A tryptophan lies on a β-sheet of the target, the DUF4268 domain-containing protein from Acinetobacter, among other aromatic side chains and scattered acidic ones. The starting design, a 63-residue minibinder, lays two helices across this surface.

Target sequence: MDMLSQFTQWVNKQSAIAKQQGFMIEINIHESYFTQIFLDNDEFIAEITFWKNYNLFHVEILSTCSEEHLYINSGEYDPNIKFSDFFSDFLERLQLKNEYDFN

Starting binder sequence: MSEEERLKELKKYAKETILSSSLEQYAELFLKKTGGDPSEEALEEFIQDIENIKAKWKKRLNQ

Structure prediction before any mutation:
């Protein structure tokens, strides 16, 4: 299973957690190209895009109050790091729990 | 303008801007990986992929 498919599985799992915390979720899957998740609530508009080519990721968080970017990052995903760990800073900035926060 | 309308417009703007930013990063990496001198064939495939992605994305934004 390629990294893009693994990312899509992770996103589906993470979206369920985010919905419980009041986020609106939109997942866009372009088979063979990328998977993207948008997350928004009254405070944040955010996204992760993960590209099949090069395992390129792009993340952004926008504040709805200031209308400015709080976080922007792009690069090549490191497959030796779990998605939950790799994107932990993104999740933390959105005040989202990940699969590791369920004591 | 109401707060609800402001948030709706902000989300639309954000989705459009994010796609543009993501495609720019993708193109920059393509050029880095090919050393800024891709074969004609690689370049044509890349351009076609970009156009296909943009067309599908524009279709979604208009729904």
């Amino acid at each position: 299973m390629d990294m893009l498919s693994q990312f899509t599985q992770w996103v589906n799992k993470q979206s369920a957690i985010a919905k419980q915390q009041g986020f609106m979720i939109e997942i866009n899957i372009h088979e063979s190209y990328f998977t993207q998740i948008f997350l928004d609530n009254d405070e944040f508009i955010a996204e992760i895009t993960f590209w099949k080519n090069y395992n390129l990721f792009h993340v952004e968080i926008l504040s709805t109050c200031s209308e400015e970017h709080l976080y922007i990052n792009s690069g090549e995903y490191d497959p030796n790091i779990k998605f939950s760990d790799f994107f932990s800073d993104f999740l933390e900035r959105l005040q989202l729990k990940n699969e590791y926060d369920f004591n | 303008m109401s707060e609800e309308e402001r948030l709706k417009e902000l989300k639309k703007y954000a989705k459009e801007t994010i796609l543009s930013s993501s495609l720019e990063q993708y193109a920059e990496l393509f050029l880095k990986k090919t050393g800024g001198d891709p074969s004609e064939e690689a370049l044509e495939e890349f351009i076609q992929d970009i156009e296909n992605i943009k067309a599908k994305w524009k279709k979604r934004l208009n729904q």

All structures are computed, and every statement about binding is a prediction drawn from a modelled interface rather than a measurement. Each variant introduces mutations into the current lead, which is initially the starting binder.

## Variant 1: Leu10Trp

Leu10Trp enlarges a first-helix residue that rests against target Ile45, Leu62, Thr64 and Glu67. Predicted affinity is essentially unchanged, and the mutation is not retained. Tryptophan keeps the same partners, but binder Arg6 loses its hydrogen bond to the target backbone. The patch seems to accept extra bulk without rewarding it.

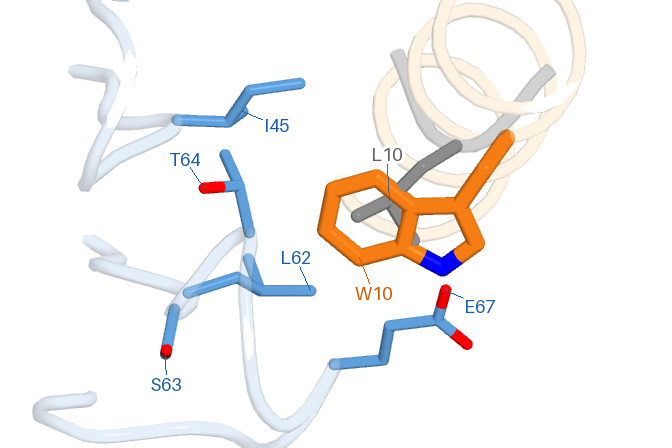
Leu10Trp, with the old side chain in gray, the new one in orange, and target Ile45, Leu62, Thr64 and Glu67 in blue. These views use one predicted model apiece and draw its polar contacts as dashes; the text counts only contacts that most of the models share.

## Variant 2: Lys15Glu and Leu29Pro

Lys15Glu reverses the charge of a residue that forms a salt bridge with target Glu26 and touches Phe38, while Leu29Pro replaces a contact with target Tyr54, Leu56 and Glu76. Predicted affinity decreases sharply, and no reliable binding pose emerges. Charge repulsion and disruption of the helix by proline are both plausible, but cannot be separated here.

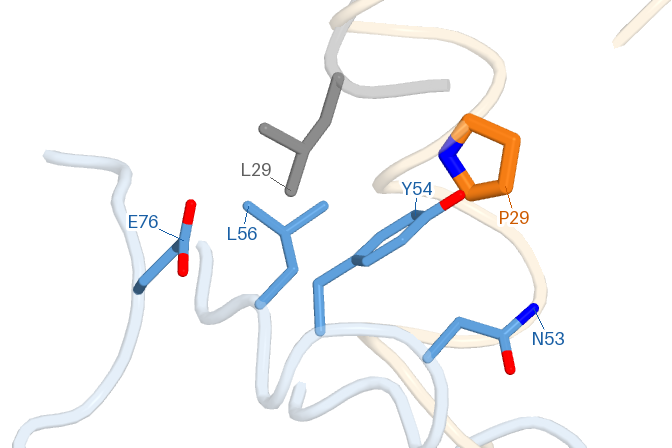
Leu29Pro, superimposed on the earlier design's pose, beside target Tyr54, Leu56 and Glu76.

## Variant 3: Lys11Ser

Lys11Ser shortens a side chain that lies against target Ile45 and forms a salt bridge with Asp40. Predicted affinity decreases, and the binder's placement becomes uncertain. Serine, being short and uncharged, probably supplies neither interaction.

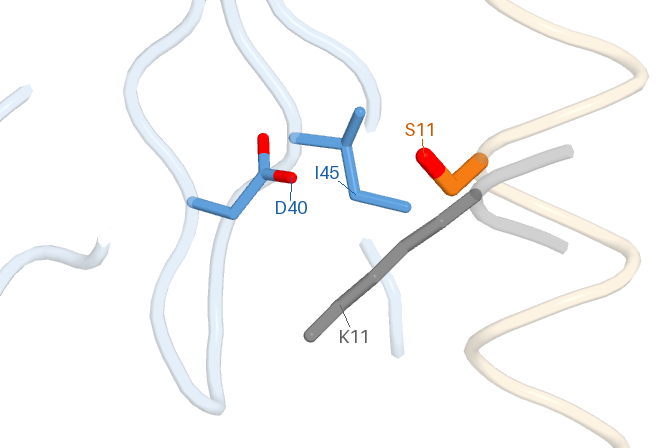
Lys11Ser near target Asp40 and Ile45.

## Variant 4: Tyr26Phe

Tyr26Phe removes the hydroxyl from a residue that contacts target Trp51, Asn53 and Leu56 and hydrogen-bonds to Asn53. The result is a decrease in predicted affinity, with no dependable pose. Since the ring is preserved, loss of the hydrogen bond is the likely cause.

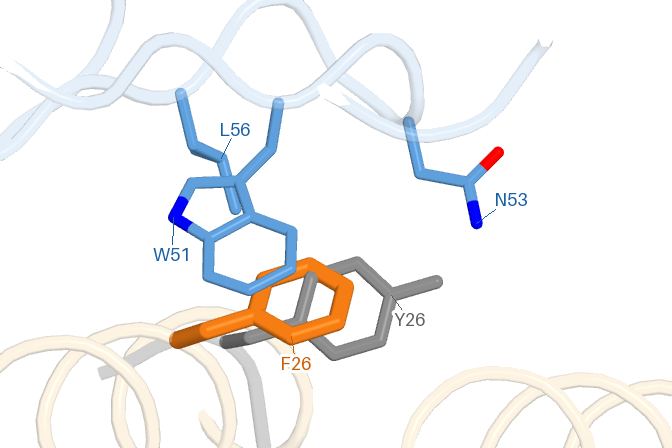
Tyr26Phe beside target Trp51, Asn53 and Leu56.

## Variant 5: Tyr26Leu

Tyr26Leu replaces the same tyrosine, removing both the ring beside target Trp51 and the hydroxyl. Predicted affinity again decreases, and the pose is unresolved. Both substitutions suggest that hydrophobicity alone is insufficient at this position.

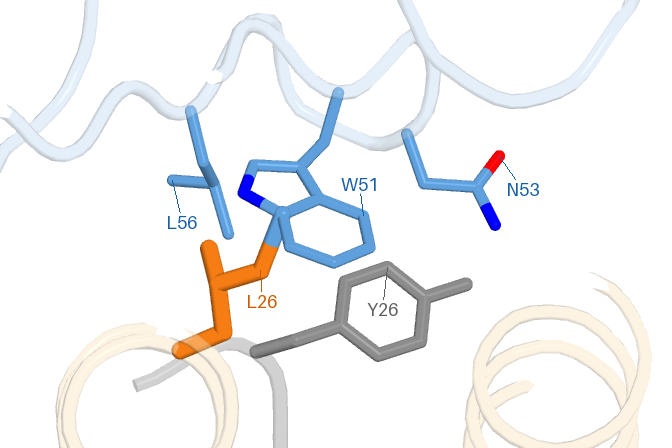
Tyr26Leu with target Trp51, Asn53 and Leu56.

## Variant 6: Ser22Asn

Ser22Asn lengthens a small first-helix residue that hydrogen-bonds to target Trp51 and touches His58. Predicted affinity increases substantially, and this variant becomes the current lead. Asparagine preserves both interactions and also reaches target Thr49. Its amide appears to fill the space more fully while still suiting these partly polar neighbours.

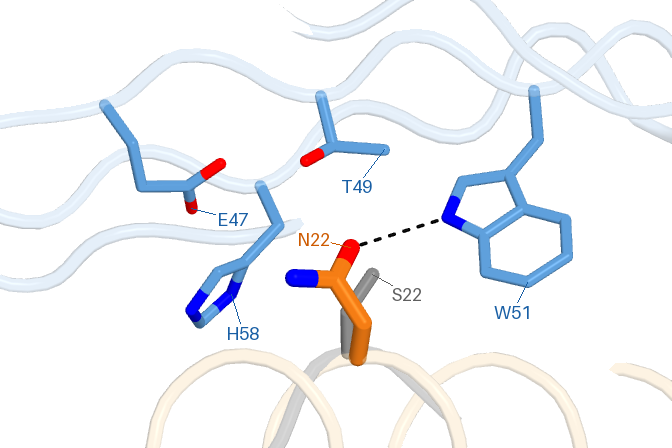
Ser22Asn among target Glu47, Thr49, Trp51 and His58.

## Variant 7: Lys33Phe

Lys33Phe puts an aromatic ring where lysine leans on target Tyr54 and pairs with Glu76. A large decrease in predicted affinity follows, and the complex cannot be modelled with confidence. Any packing the ring offers presumably fails to replace the salt bridge.

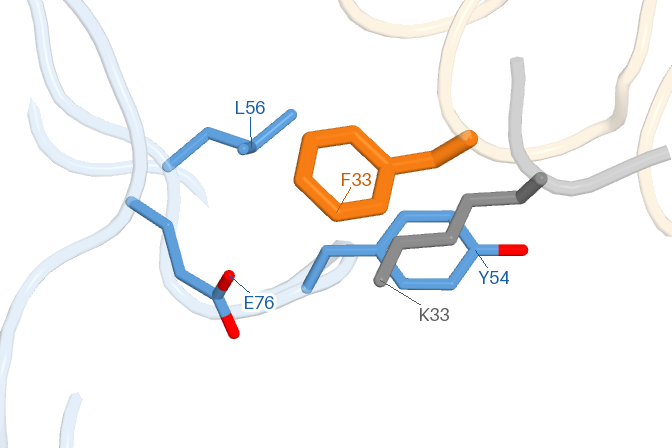
Lys33Phe near target Tyr54, Leu56 and Glu76.

## Variant 8: Ile18Val and Trp57His

Ile18Val trims a contact with target Phe38, Glu47 and Glu60, and Trp57His shrinks a second-helix residue lying against target Phe34 and Gln36. Predicted affinity decreases markedly. Binder Val18 trades target Phe38 for Leu62, binder His57 has no stable partner, and the pose shifts. Reduced packing against the two target phenylalanines may be responsible, although neither mutation is isolated.

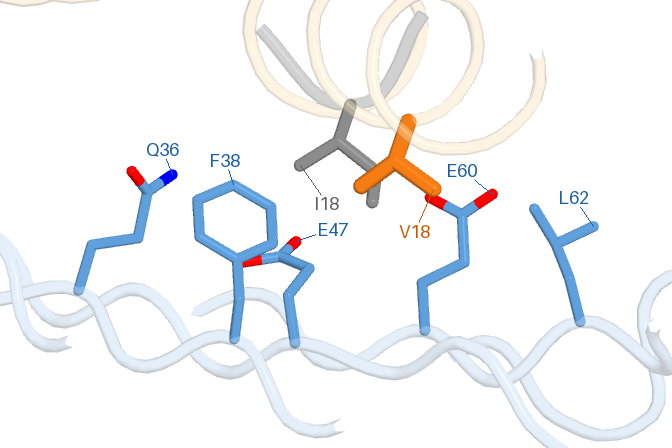
Ile18Val with target Phe38, Glu47, Glu60 and Leu62.

## Variant 9: Lys15Leu

Lys15Leu makes the residue facing target Glu26 and Phe38 purely hydrophobic. Predicted affinity decreases steeply. Leucine loses both partners and only grazes target Ile45, while the binder shifts and its Arg6 loses its polar contacts. A branched, nonpolar side chain seems poorly suited to this acidic part of the sheet.

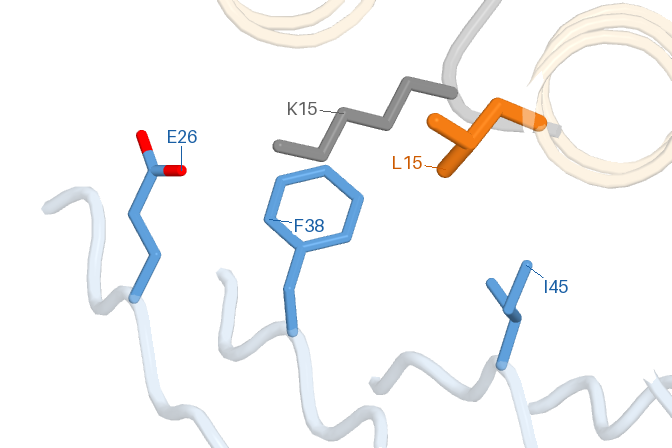
Lys15Leu near target Glu26, Phe38 and Ile45.

## Variant 10: Leu29Met

Leu29Met places a longer, unbranched side chain where leucine meets target Tyr54, Leu56 and Glu76. Predicted affinity increases, so the mutation joins Ser22Asn in the current lead. Methionine touches Tyr54 and Glu76, and binder Asn22 gains a hydrogen bond to target Thr49. Flexibility may let the helix settle better, but other contacts are lost and the cause remains unclear.

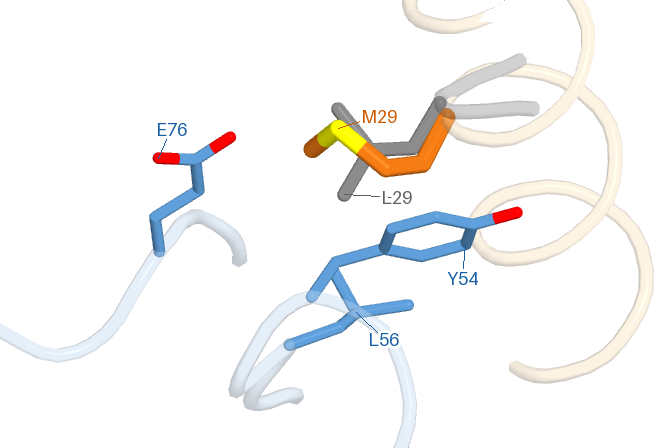
Leu29Met beside target Tyr54, Leu56 and Glu76.

## Variant 11: Leu7Met and Lys15His

Leu7Met alters a contact with target Thr64, and Lys15His replaces the partner of target Glu26 and Phe38. Predicted affinity holds about level, and neither mutation is kept. Methionine still touches Thr64, while histidine retains Phe38 without the salt bridge. That bridge therefore appears dispensable in this pairing, perhaps because a polar residue still covers Phe38.

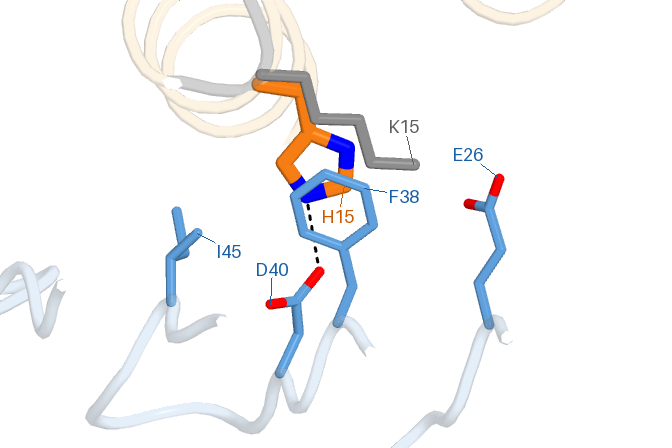
Lys15His with target Glu26, Phe38, Asp40 and Ile45.

## Variant 12: Ala14Leu and Ile18Thr

Ala14Leu enlarges a residue that just brushes target Ile45 and Leu62, while Ile18Thr adds polarity against target Phe38 and Glu47. Together they greatly decrease predicted affinity. Leucine contacts a broad patch including target Phe38, Ile45 and Leu62, but threonine keeps only Glu47, and binder Ser21 and Asn22 lose hydrogen bonds to target Glu60 and Thr49, respectively. Crowding by leucine, weaker packing by threonine, or both could explain this.

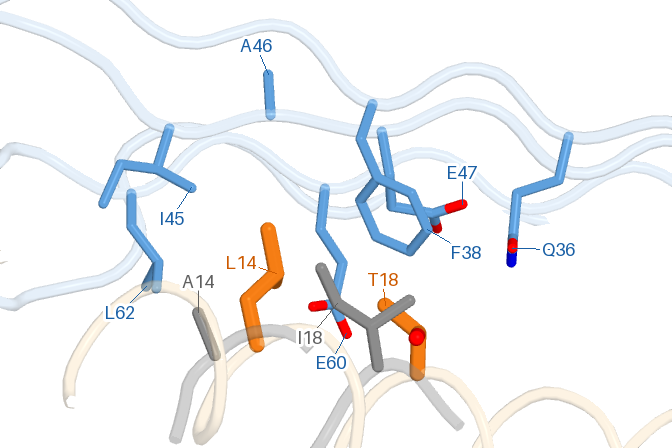
Ala14Leu and Ile18Thr over target Phe38, Ile45, Glu47, Glu60 and Leu62.

## Variant 13: Gln25Glu and Phe30Ile

Gln25Glu adds a negative charge to the residue touching target Ser74, and Phe30Ile replaces a ring in marginal contact with target Tyr54. Predicted affinity decreases strongly. Glutamate hydrogen-bonds to Ser74 and meets target His58, and isoleucine rests on Tyr54, yet binder Asn22 loses its hydrogen bond to target Trp51. The local gains may come at the expense of the central polar contacts.

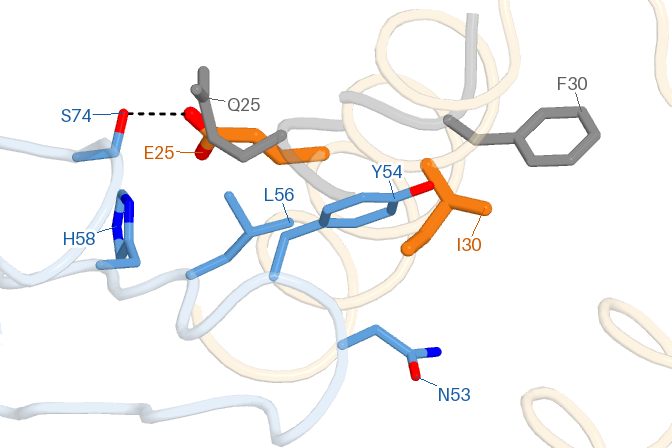
Gln25Glu and Phe30Ile near target Tyr54, His58 and Ser74.

## Variant 14: Arg6Lys and Ile53Leu

Arg6Lys changes a residue that hydrogen-bonds to the backbone of target Thr64 and pairs with Glu67, while Ile53Leu reshapes a contact with target Tyr33 and Trp51. The decrease in predicted affinity is large. Lysine makes no persistent contact, and leucine exchanges target Tyr33 for Phe34. Side-chain geometry probably matters at one or both positions, since charge and hydrophobicity are conserved.

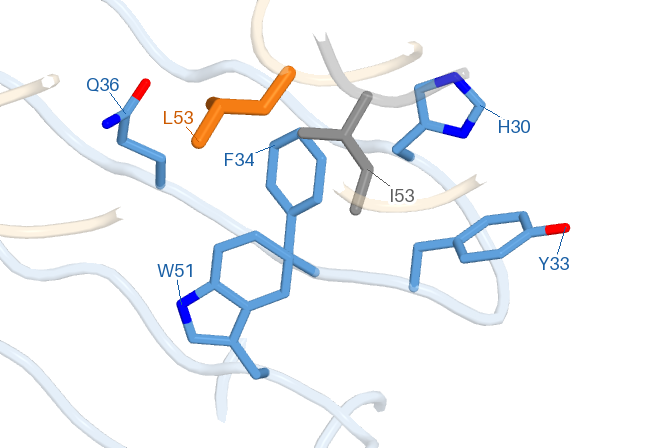
Ile53Leu among target Tyr33, Phe34 and Trp51.

## Variant 15: Lys33Tyr and Trp57Asn

Lys33Tyr replaces the partner of target Tyr54 and Glu76, and Trp57Asn removes the ring against target Phe34 and Gln36. Predicted affinity decreases sharply, leaving no trustworthy pose. As with Lys33Phe, a missing salt bridge is plausible, though loss of the tryptophan may also contribute.

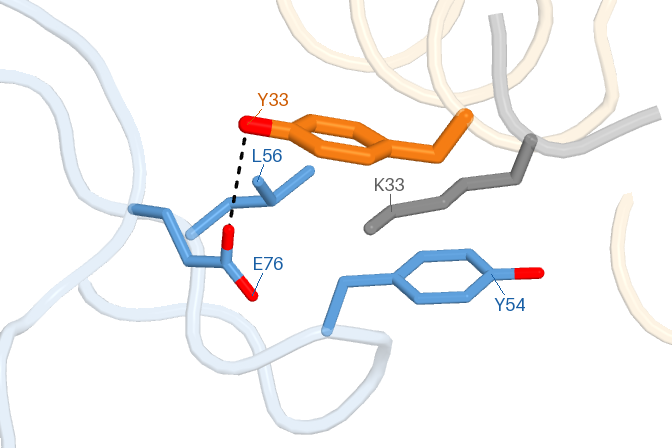
Lys33Tyr beside target Tyr54, Leu56 and Glu76.

## Variant 16: Lys56Phe and Trp57Phe

Lys56Phe and Trp57Phe change second-helix neighbours, the first touching target His30 and the second target Phe34 and Gln36. Predicted affinity increases, and both enter the current lead. Binder Phe56 spreads across target Asn28, Ile29, His30 and Phe34, while binder Phe57 keeps Phe34. Binder Asn52 also gains a hydrogen bond to target Tyr33. Broader coverage of this aromatic patch likely helps, but the gain can be assigned only to the pair.

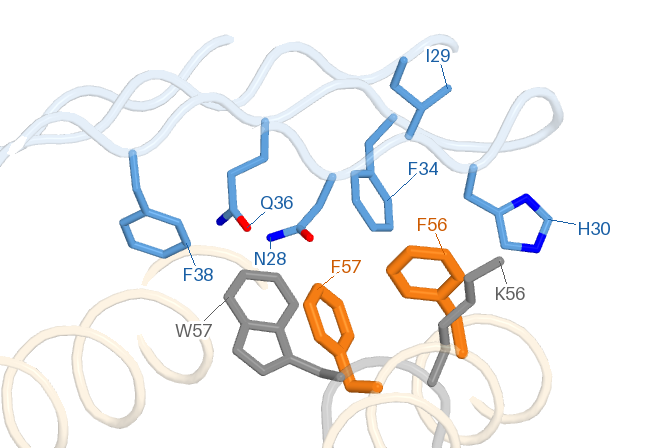
Lys56Phe and Trp57Phe with target Asn28, Ile29, His30, Phe34 and Gln36.

## Variant 17: Arg6Ile

Arg6Ile substitutes a hydrophobic residue for the arginine that engages target loop residues Thr64 and Glu67. Predicted affinity decreases greatly. Isoleucine finds no lasting partner, and binder Leu10 loses contact with target Ile45, Leu62 and Thr64. Arginine's guanidinium group, which can donate several hydrogen bonds at once, may hold this end of the helix in place.

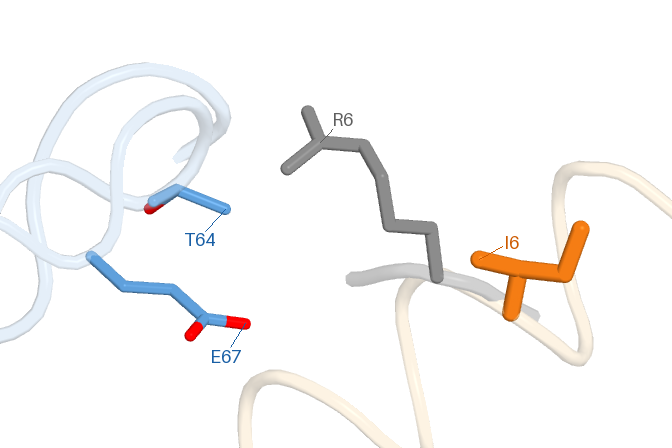
Arg6Ile near target Thr64 and Glu67.

## Final design and target preferences

The best design overall is variant 16, which carries Ser22Asn, Leu29Met, Lys56Phe and Trp57Phe. Its predicted affinity is far above that of the starting binder, and its interface is modelled with confidence.

Final binder sequence: MSEEERLKELKKYAKETILSSNLEQYAEMFLKKTGGDPSEEALEEFIQDIENIKAFFKKRLNQ

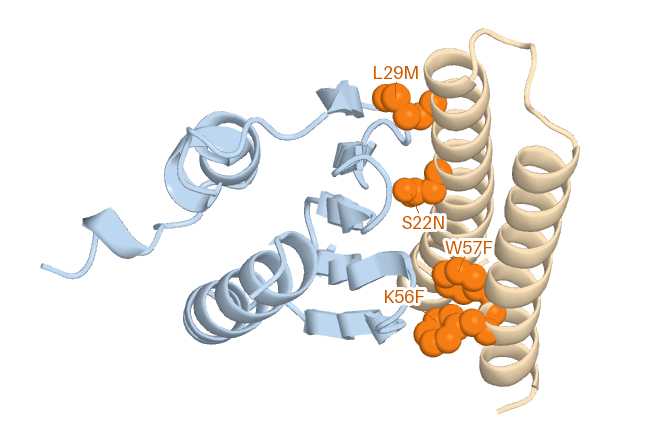
The final complex, with the target in pale blue, the binder in pale orange, and side chains that differ from the start as orange spheres.

The predictions favor a first helix with basic residues facing the target's acids: binder Arg6, Lys11 and Lys33 opposite target Glu67, Asp40 and Glu76, respectively. Around target Trp51, they favor side chains that both pack and hydrogen-bond, namely binder Asn22 and Tyr26. Nonpolar packing comes from binder Leu10, Ile18, Met29 and Ile53, together with the Phe56 and Phe57 pair over target Phe34. Binder position 10 tolerates tryptophan, and position 15 accepts histidine in place of lysine, at least alongside Leu7Met.

The predictions disfavor the uncharged replacements tried at binder positions 6, 11 and 33, leucine at 15, and loss of the tyrosine hydroxyl at 26. With less certainty, because the mutations occur in pairs, they also argue against proline within the first helix, acidic residues at 15 or 25, bulk at 14, smaller residues at 18, and small polar residues at 57.